# Refitting a three-helix minibinder to a DUF1232 domain, one round at a time

The surface covered here is a mostly greasy patch on a small helical protein. Aromatic and aliphatic side chains make up much of it, with a few polar and charged groups between them. The target is a DUF1232 domain-containing protein from Methanobacteriales, and the sequence shown may be only one domain of it. The binder is an 81-residue minibinder.

Target sequence: MHFKGFYDILRENLDKYRGDYEMIIDYAPEIFQLLSELLNDKKLNSKERLMVCATLGYFVAPYDILPEEIYGPHGYIDDIYLCSLIIEKIAENLGYNYLEKYWKGEEDLKSTIKECQKHSKEILGKDAKKILSYTGLENLD

Starting binder sequence: QIEYEEEDEEDDEERRRIIRELQDLLDALKELERRKPSAEVQMMIRIVKILLEALIDDPDPNLRQVEEVLRFIKNKFKALQ

Structure prediction before any mutation:
Amino acid sequence: MHFKGFYDILRENLDKYRGDYEMIIDYAPEIFQLLSELLNDKKLNSKERLMVCATLGYFVAPYDILPEEIYGPHGYIDDIYLCSLIIEKIAENLGYNYLEKYWKGEEDLKSTIKECQKHSKEILGKDAKKILSYTGLENLD
Amino acid sequence: QIEYEEEDEEDDEERRRIIRELQDLLDALKELERRKPSAEVQMMIRIVKILLEALIDDPDPNLRQVEEVLRFIKNKFKALQ
Repeated sequence: MHFKGFYDILRENLDKYRGDYEMIIDYAPEIFQLLSELLNDKKLNSKERLMVCATLGYFVAPYDILPEEIYGPHGYIDDIYLCSLIIEKIAENLGYNYLEKYWKGEEDLKSTIKECQKHSKEILGKDAKKILSYTGLENLD
Repeated sequence: QIEYEEEDEEDDEERRRIIRELQDLLDALKELERRKPSAEVQMMIRIVKILLEALIDDPDPNLRQVEEVLRFIKNKFKALQ
């Protein structure tokens, strides 16, 4: 059976808005792709693998703070925040240079993740802690 | 020898319960995939399989985090029905 991967669905969803969204939102498909490929990486330890599973679970089942159907592409802000924290945590162990092999963005991964984390946290404000509690990841911040 | 069994039995019971929930969810997701194939459902199936492997292969898995991911997937599954 042939059907589009979730990356393609994310890219198509963003294309509907023709760039009318925050710049960091445009990274969501590449961030998803990096995490999706990380699931297969044997250097992940079991704790890191579960953290990746949590981010991907949230990508496919977003919770209600900024739902896509209400806010359009802005609904990805909570995904970007959560994923940026998880990627940074894994990079503390494996290194950003190692993770770069999964990164398809035009700018380097480390700079992109720092920008994503900072911007998404600013937009979320108080809701940033709610996302961490909802995902069981409150020890990341 | 005998006293280490108390902690191991309680963890083993909770682990087995979560495995049954994941197996039931996997079966439901595969049925949904047959009716309404989608990239979301395929990713959910992939995640549930990895959670099952983690519980089977890891002698001391983080059961709390597995349950949180399971909760995410259950919520999405309900929304798709």

The starting binder lays two helices across the patch. In helix 2, A39, E40 and Q42 sit near the target's F3, G5, F6 and I9. M43 reaches the target's F32, L56 and V60, while I47, I50 and L51 gather around its C53. R46 hydrogen-bonds to the target's S36 and N40. In helix 3, Q65 and V66 cover the target's L50, V69 lies on its C53 and A54, and F72 sits among its A54, G57, Y58, Y134 and T135. R64 forms a salt bridge with the target's E138. Helix 1 contributes no steady contact.

Structures and outcomes alike are computed: the rankings below come from predicted interfaces, not from binding measured in a laboratory. In each round, mutations are made to the parent, the best design so far, and a variant replaces the parent only if it ranks better.

## Round 1: P37L + E40D

P37 lies in the loop before helix 2, and E40 near the start of that helix. The double mutant is predicted to bind much worse, so the starting design remained the parent. P37 had no steady target contact, while E40 lay against the target's F6. Aspartate keeps the negative charge on a shorter side chain, which may reach F6 less well. The variant's placement on the target was too uncertain to read new contacts, and the two mutations cannot be separated.

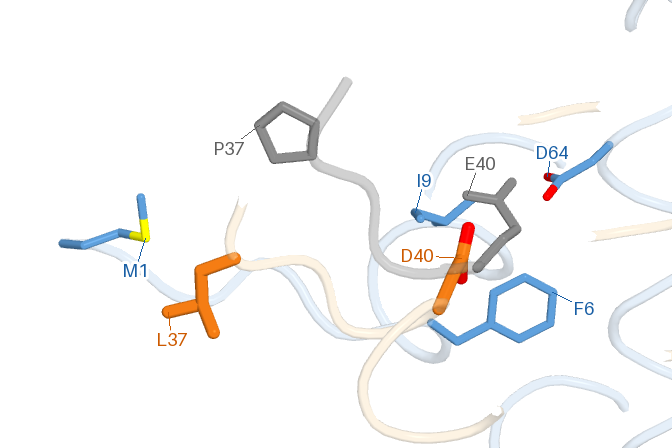
Close-up of P37L and E40D, with the old side chains in gray, the new ones in orange and the target's M1, F6, I9 and D64 in blue. Here and below, any dashes link polar atoms that lie close in one sampled model; the text follows the consensus of the predictions, so the two can differ.

## Round 2: M44W + Q65F

These mutations put a large aromatic side chain on each of the two binding helices. The calculation strongly disfavored the pair, and the parent was kept. M44 had only grazed the target's V60, whereas Q65 lay on its L50. Both new side chains are bulkier than the old, so crowding is a possible cause, but no reliable docked arrangement emerged to confirm it.

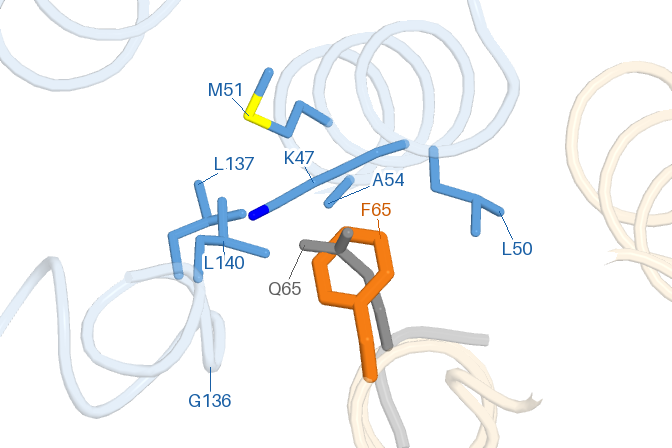
Close-up of Q65F near the target's K47, L50, M51, A54, G136, L137 and L140.

## Round 3: E33F

E33 is in helix 1 and touched nothing on the target. With phenylalanine there, the design ranks better and became the new parent. F33 packs against the target's F3, and the binder's P37 now meets F3 too. Two contacts in helix 3 were lost: R71 with the target's Y134, and K76 with its V60. The likely gain is an aromatic, nonpolar partner for F3 where a charged side chain had been idle. As a single mutation, this result belongs to position 33 alone.

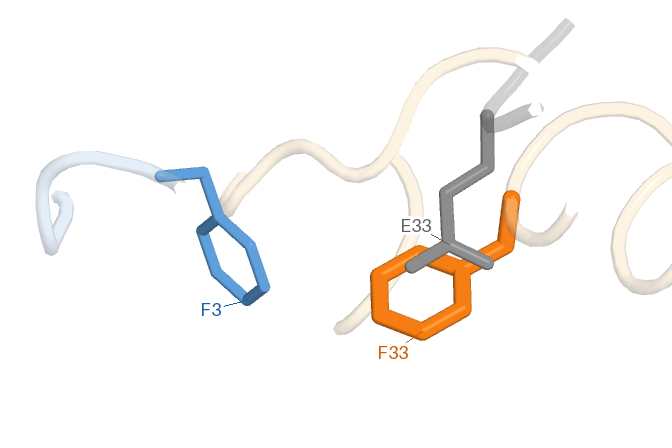
Close-up of E33F beside the target's F3.

## Round 4: P37R + I47M + F72Y

One mutation falls in the loop, one in the middle of helix 2 and one in helix 3. Together they are expected to give a far weaker binder, and the parent stayed. In that parent, P37 touched the target's F3, I47 packed on its C53 and L56, and F72 on its Y134 and T135. Arginine brings charge to a greasy contact, which could be costly. With no trustworthy pose for the variant, though, the blame cannot be divided among the three.

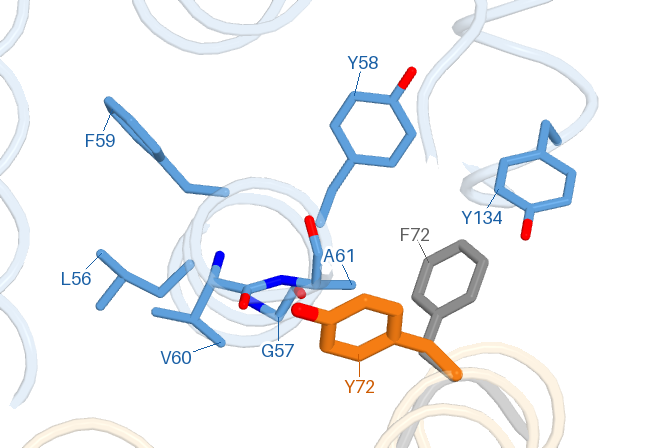
Close-up of F72Y, with the variant laid onto the earlier design's pose, near the target's L56, G57, Y58, F59, V60, A61 and Y134.

## Round 5: I50T

I50 sits in helix 2, facing the target. Swapping it for threonine left the predicted ranking essentially level, so the parent did not change. Isoleucine had packed on the target's L39, R49 and C53, and threonine touches the same three residues. The two side chains are similar in size and both branched near the backbone, which probably lets threonine fill the same place despite its hydroxyl.

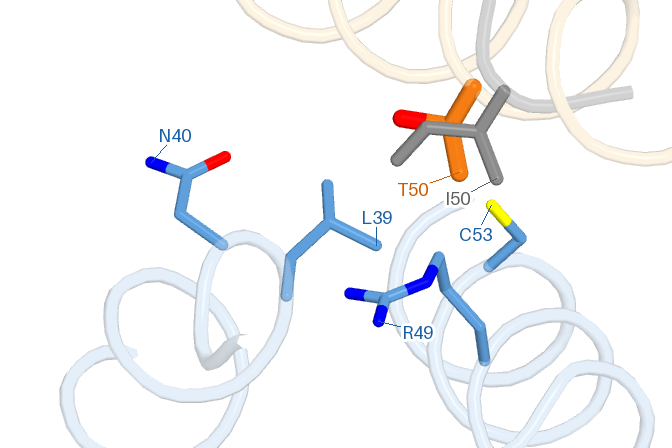
Close-up of I50T with the target's L39, N40, R49 and C53.

## Round 6: R46K + L51F + F72M

Here two helix 2 residues and one helix 3 residue changed together. The triple mutant is predicted to bind worse, and the parent was retained. K46 still packed on the target's L39 but lost arginine's hydrogen bonds to S36 and N40. F51 packed on the target's L50 and C53, where leucine had only brushed L50. M72 left the target's Y134 and T135 for its G57 and Y58. Elsewhere, Q65 let go of the target's L50 and V69 of its C53, while M44, A54 and D58 of the binder picked up minor contacts. Losing polar bonds and an aromatic side chain may both matter, but neither was isolated.

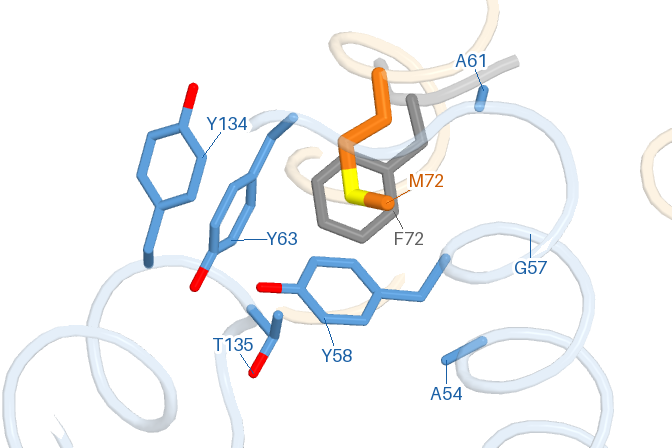
Close-up of F72M with the target's A54, G57, Y58, A61, Y63, Y134 and T135.

## Round 7: P37G + R64E

The loop proline became glycine, and the arginine at the start of helix 3 became glutamate. This pair ranks much worse, leaving the parent in place. G37 has no side chain to offer the target's F3, which P37 had touched. E64 lost R64's salt bridge with the target's E138, and a negative charge would be expected to repel that residue rather than attract it. A new contact between E40 and the target's V60 did not compensate. Either mutation could be the main cause.

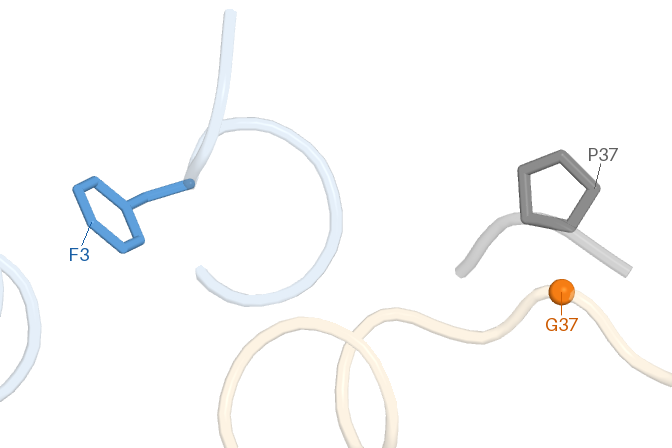
Close-up of P37G by the target's F3.

## Round 8: I47T

I47 is near the center of helix 2. Threonine here is strongly disfavored by the calculation, and the parent stood. Isoleucine had covered both C53 and L56 of the target; T47 keeps C53 only, and the binder's V69 also loses its hold on C53. A smaller, more polar side chain probably leaves this greasy spot underfilled. The same substitution was neutral at position 50, so the surroundings matter as much as the amino acid.

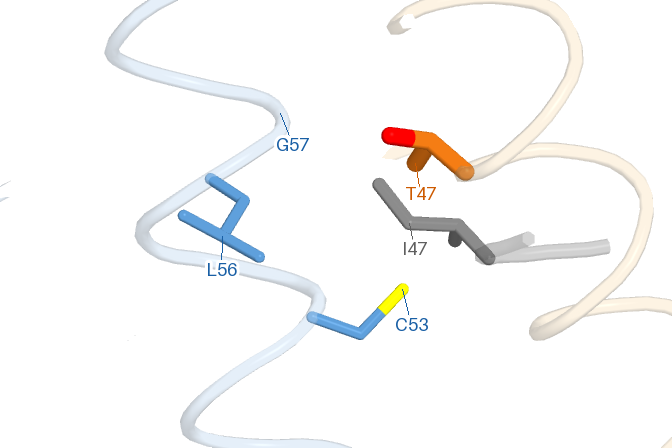
Close-up of I47T with the target's C53, L56 and G57.

## Round 9: I50V + Q65R + I73V

This round trimmed two isoleucines and gave position 65 a positive charge. The predicted outcome was about even with the parent, which was kept. V50 packs on the target's L39, R49 and C53, just as isoleucine did, and R65 still rests on its L50. I73 had merely grazed the target's G57, and V73 does not touch it steadily. Unchanged main contacts fit an unchanged ranking.

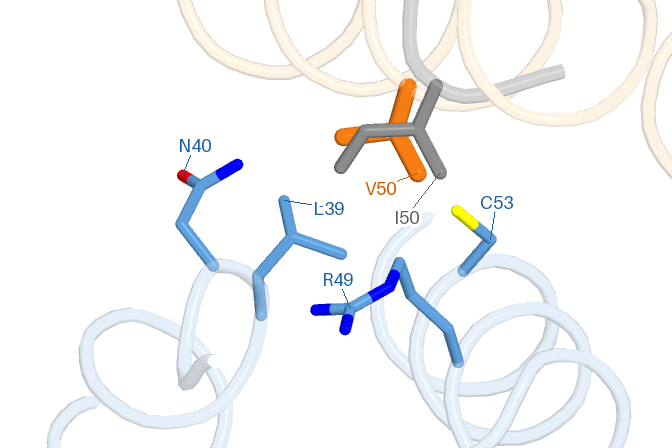
Close-up of I50V with the target's L39, N40, R49 and C53.

## Round 10: R71K + N75A + A79E

All three mutations lie toward the end of helix 3. The triple mutant is favored by the calculation and became the parent. R71 had made a hydrogen bond to the backbone of the target's Y134, whereas K71 only grazes that residue. A75 packs on the target's P62, which N75 had not reached, and E79 lightly touches P62. The binder's Q65 gained a hydrogen bond to the backbone of the target's T135, and F72 reached its A61, while M43 lost V60 and K76 lost A61. Small, nonpolar alanine plausibly suits proline better than asparagine does, but the gain belongs to the trio.

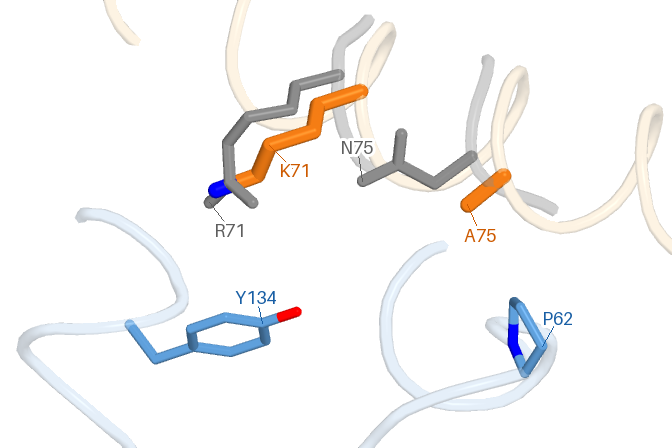
Close-up of R71K and N75A with the target's P62 and Y134.

## Round 11: F33R + V69M

F33 in helix 1 became arginine, and V69 in helix 3 became methionine. The variant is expected to be a much weaker binder, so the parent held. R33 makes no steady contact, abandoning the target's F3, while M69 still packs on its C53 and A54, as valine did. The binder's A39 also lost F3, M43 lost S36 and I47 lost C53. Replacing an aromatic side chain with a charged one beside F3 is a likely contributor, though M69's extra length cannot be cleared.

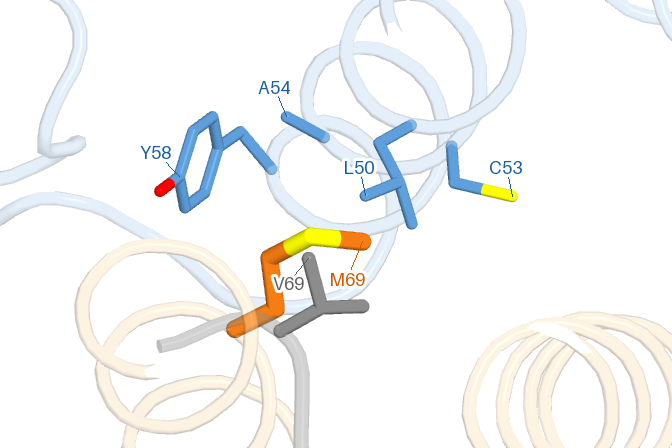
Close-up of V69M with the target's L50, C53, A54 and Y58.

## Round 12: I50T + P61I

I50T returned, now joined by a change in the loop between helices 2 and 3. The pair is predicted to bind better and was carried forward as the parent. T50 again touches the target's L39, R49 and C53. I61 packs on its L50, which P61 had not contacted. The binder's D57 also gained a salt bridge with the target's R49, and D58 a contact with its S46, while R46 lost its side-chain hydrogen bonds to the target's S36 and N40. Since I50T alone was neutral in an earlier parent, the nonpolar contact from I61 is the likelier source of the gain, though the two may work together.

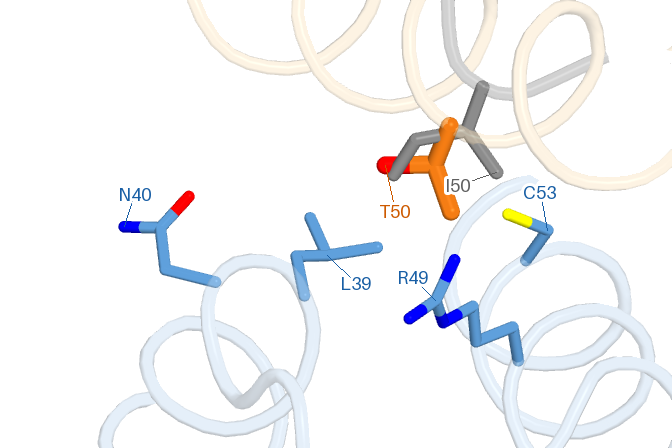
Close-up of I50T with the target's L39, N40, R49 and C53.

## Round 13: V66Y

V66 faces the target from helix 3. Its replacement by tyrosine ranks worse, and the parent was unchanged. Y66 still packs on the target's L50, so the direct contact does not explain the result. Changes elsewhere were mixed: P37 lost the target's F3, V69 lost its C53, and M43 traded F6 for F32 and V60. The larger side chain may have disturbed the fit around it.

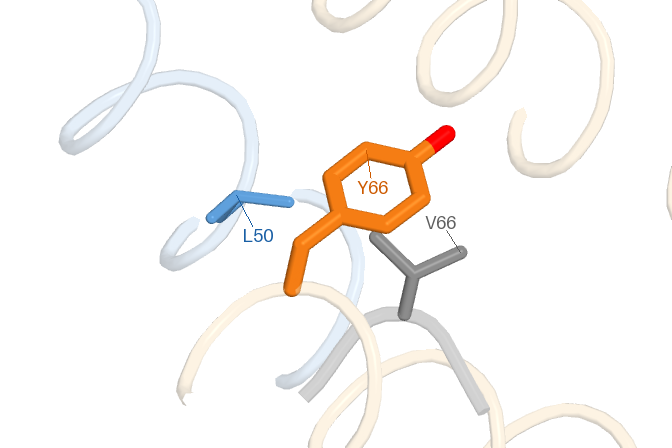
Close-up of V66Y on the target's L50.

## Round 14: L51M + F72Q + K76L

One helix 2 residue and two helix 3 residues changed. The combination is predicted to bind far worse, and the parent was kept. The binder also settled in a different pose, so the contacts cannot be compared place for place. F72 had packed on the target's G57, Y58, A61, Y134 and T135; Q72 instead meets L39 and C53 and hydrogen-bonds to N40. M51 moved from the target's C53 to its G57, and L76 from V60 and P62 to S46 and L50. Giving up a large aromatic contact for a polar side chain may have helped unseat the binder, but three mutations share the result.

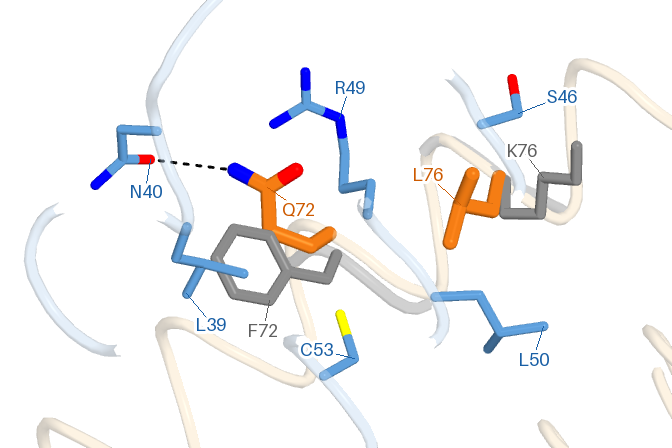
Close-up of F72Q and K76L, with the old binder laid onto the new pose, near the target's L39, N40, S46, R49, L50 and C53.

## Round 15: T50Q + D57Q

Both mutations are in helix 2 and near the target's R49. This variant is disfavored by the calculation, and the parent remained. Q50 keeps L39 and R49 and adds a hydrogen bond to R49, but loses the target's C53. Q57 makes no steady contact where D57 had formed a salt bridge with R49. Removing the negative charge that paired with arginine is a reasonable explanation, though Q50 may contribute.

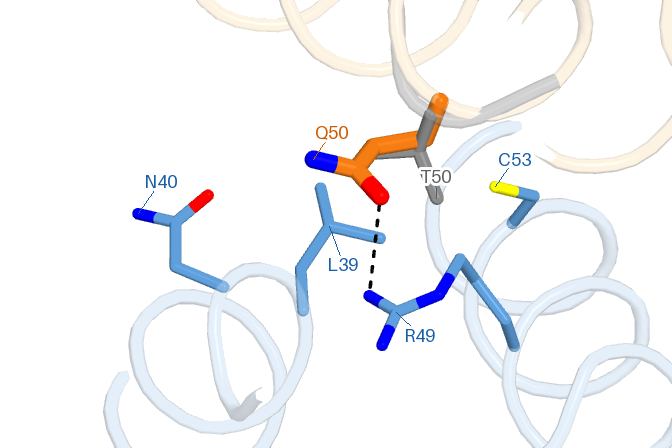
Close-up of T50Q with the target's L39, N40, R49 and C53.

## Round 16: I47W + T50I + L51E

Three neighboring positions in helix 2 changed at once. The result ranks far worse than the parent, which was retained. I47 had packed on the target's C53 and L56, T50 on its L39, R49 and C53, and L51 on its C53. Isoleucine at position 50 had served in earlier parents, so suspicion falls more on the bulky W47 and the charged E51. The variant's modelled placement was too unsure to tell them apart.

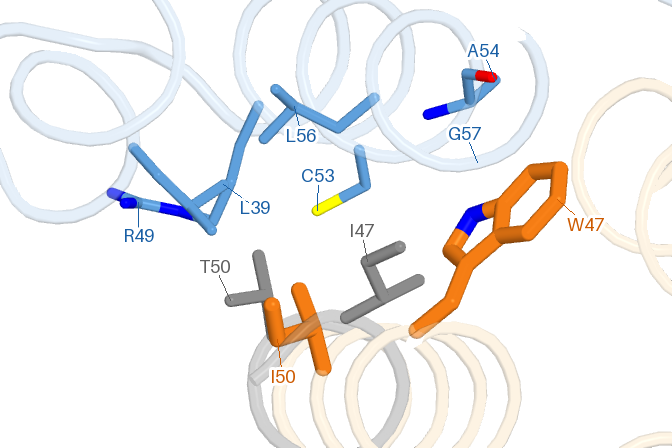
Close-up of I47W and T50I with the target's L39, R49, C53, A54, L56 and G57.

## Round 17: L51K + E68K

Lysine was placed in helix 2 and again in helix 3. The double mutant is expected to bind much more weakly, so the parent stayed. L51 had packed on the target's C53, while E68 had only skimmed its Y134. Charge in place of leucine is the more obvious concern, because it sets a polar group against a greasy contact. No dependable pose was found, and position 68 was not tested separately.

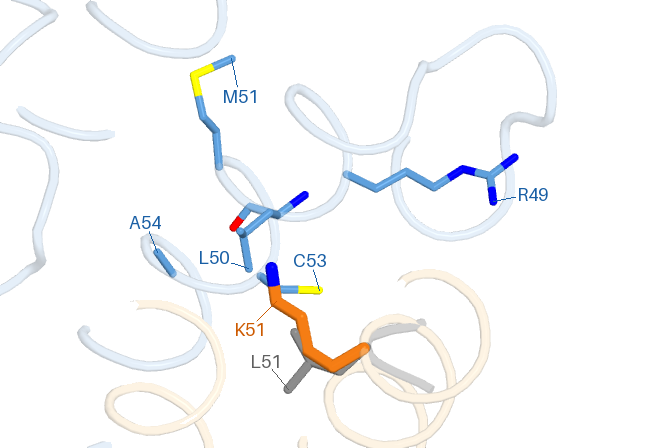
Close-up of L51K, with the variant laid onto the earlier design's pose, near the target's R49, L50, M51, C53 and A54.

## Round 18: R46Q

R46 lies in helix 2, and glutamine removes its charge. The ranking hardly moved, and the parent was kept. R46 had hydrogen-bonded to the backbone of the target's S36 and packed on its L39; Q46 only skims L39 and N40. Meanwhile, T50 gained a hydrogen bond to the backbone of the target's L39, and the binder's E53 a salt bridge with its K42. These gains may have offset the loss.

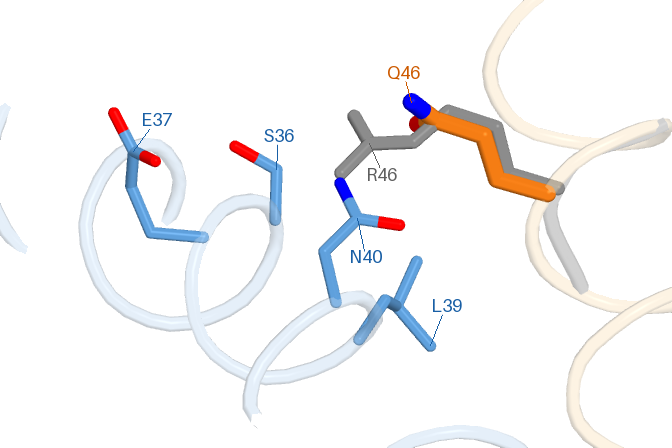
Close-up of R46Q with the target's S36, E37, L39 and N40.

## Round 19: Q42D + Q65V

One mutation is in helix 2 and the other in helix 3. Together they are predicted to perform about as well as the parent, which was not replaced. D42 still packs on the target's F3. V65 keeps L50 and adds the target's G136 and L137, while the binder's E68 gains T135. The extra contacts brought no clear predicted benefit, and the contacts do not say why.

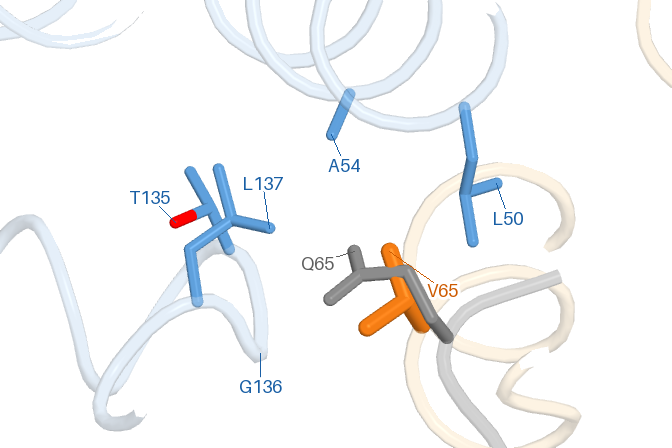
Close-up of Q65V with the target's L50, A54, T135, G136 and L137.

## The final design

The best design is the parent established by I50T + P61I. It carries E33F, I50T, P61I, R71K, N75A and A79E, and is predicted to bind far better than the starting design, with a confident modelled interface.

Final binder sequence: QIEYEEEDEEDDEERRRIIRELQDLLDALKELFRRKPSAEVQMMIRIVKTLLEALIDDPDINLRQVEEVLKFIKAKFKELQ

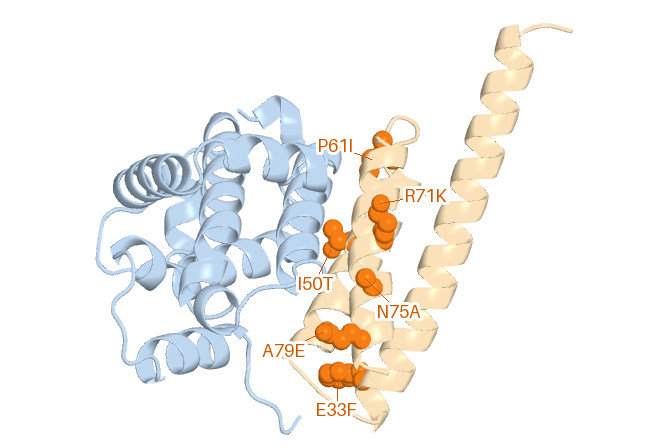
The whole final complex, with the target in pale blue, the binder in pale orange and the side chains that differ from the start as orange spheres.

## What this target wants from a binder

The predictions favor a nonpolar core that uses both binding helices, with a few well-placed charges at its edge. Position 47 gives the clearest lesson: isoleucine covers the target's C53 and L56, and threonine alone was strongly disfavored. Methionine and tryptophan there also appeared only in failing combinations. Leucine is the safest choice at position 51, since phenylalanine, methionine, glutamate and lysine all came with losses, though never alone.

Near the target's F3, phenylalanine at position 33 is favored, and arginine there came with a large loss. Proline is best kept at position 37, where leucine, arginine and glycine each sat in a much weaker variant. Phenylalanine at position 72 serves the broad surface around the target's Y58 and Y134; tyrosine, methionine and glutamine all accompanied losses, again in combinations. Isoleucine at 61 and alanine at 75 offer nonpolar contacts to the target's L50 and P62, and both arrived in favored sets.

Some positions are forgiving. Position 50 accepts isoleucine, valine or threonine, while glutamine was seen only in a losing pair. Position 65 tolerates glutamine, arginine or valine, but phenylalanine came with a large loss. Position 46 can apparently exchange arginine for glutamine, so its hydrogen bond to S36 does not look essential. Size still matters at position 66, where valine is favored over tyrosine.

For charge, the predictions favor keeping an acid at position 57 opposite the target's R49 and a base at position 64 opposite its E138, although each was altered only alongside another mutation. What to avoid is charge or excess bulk in the central helix 2 contacts, and the loss of nonpolar contact with F3.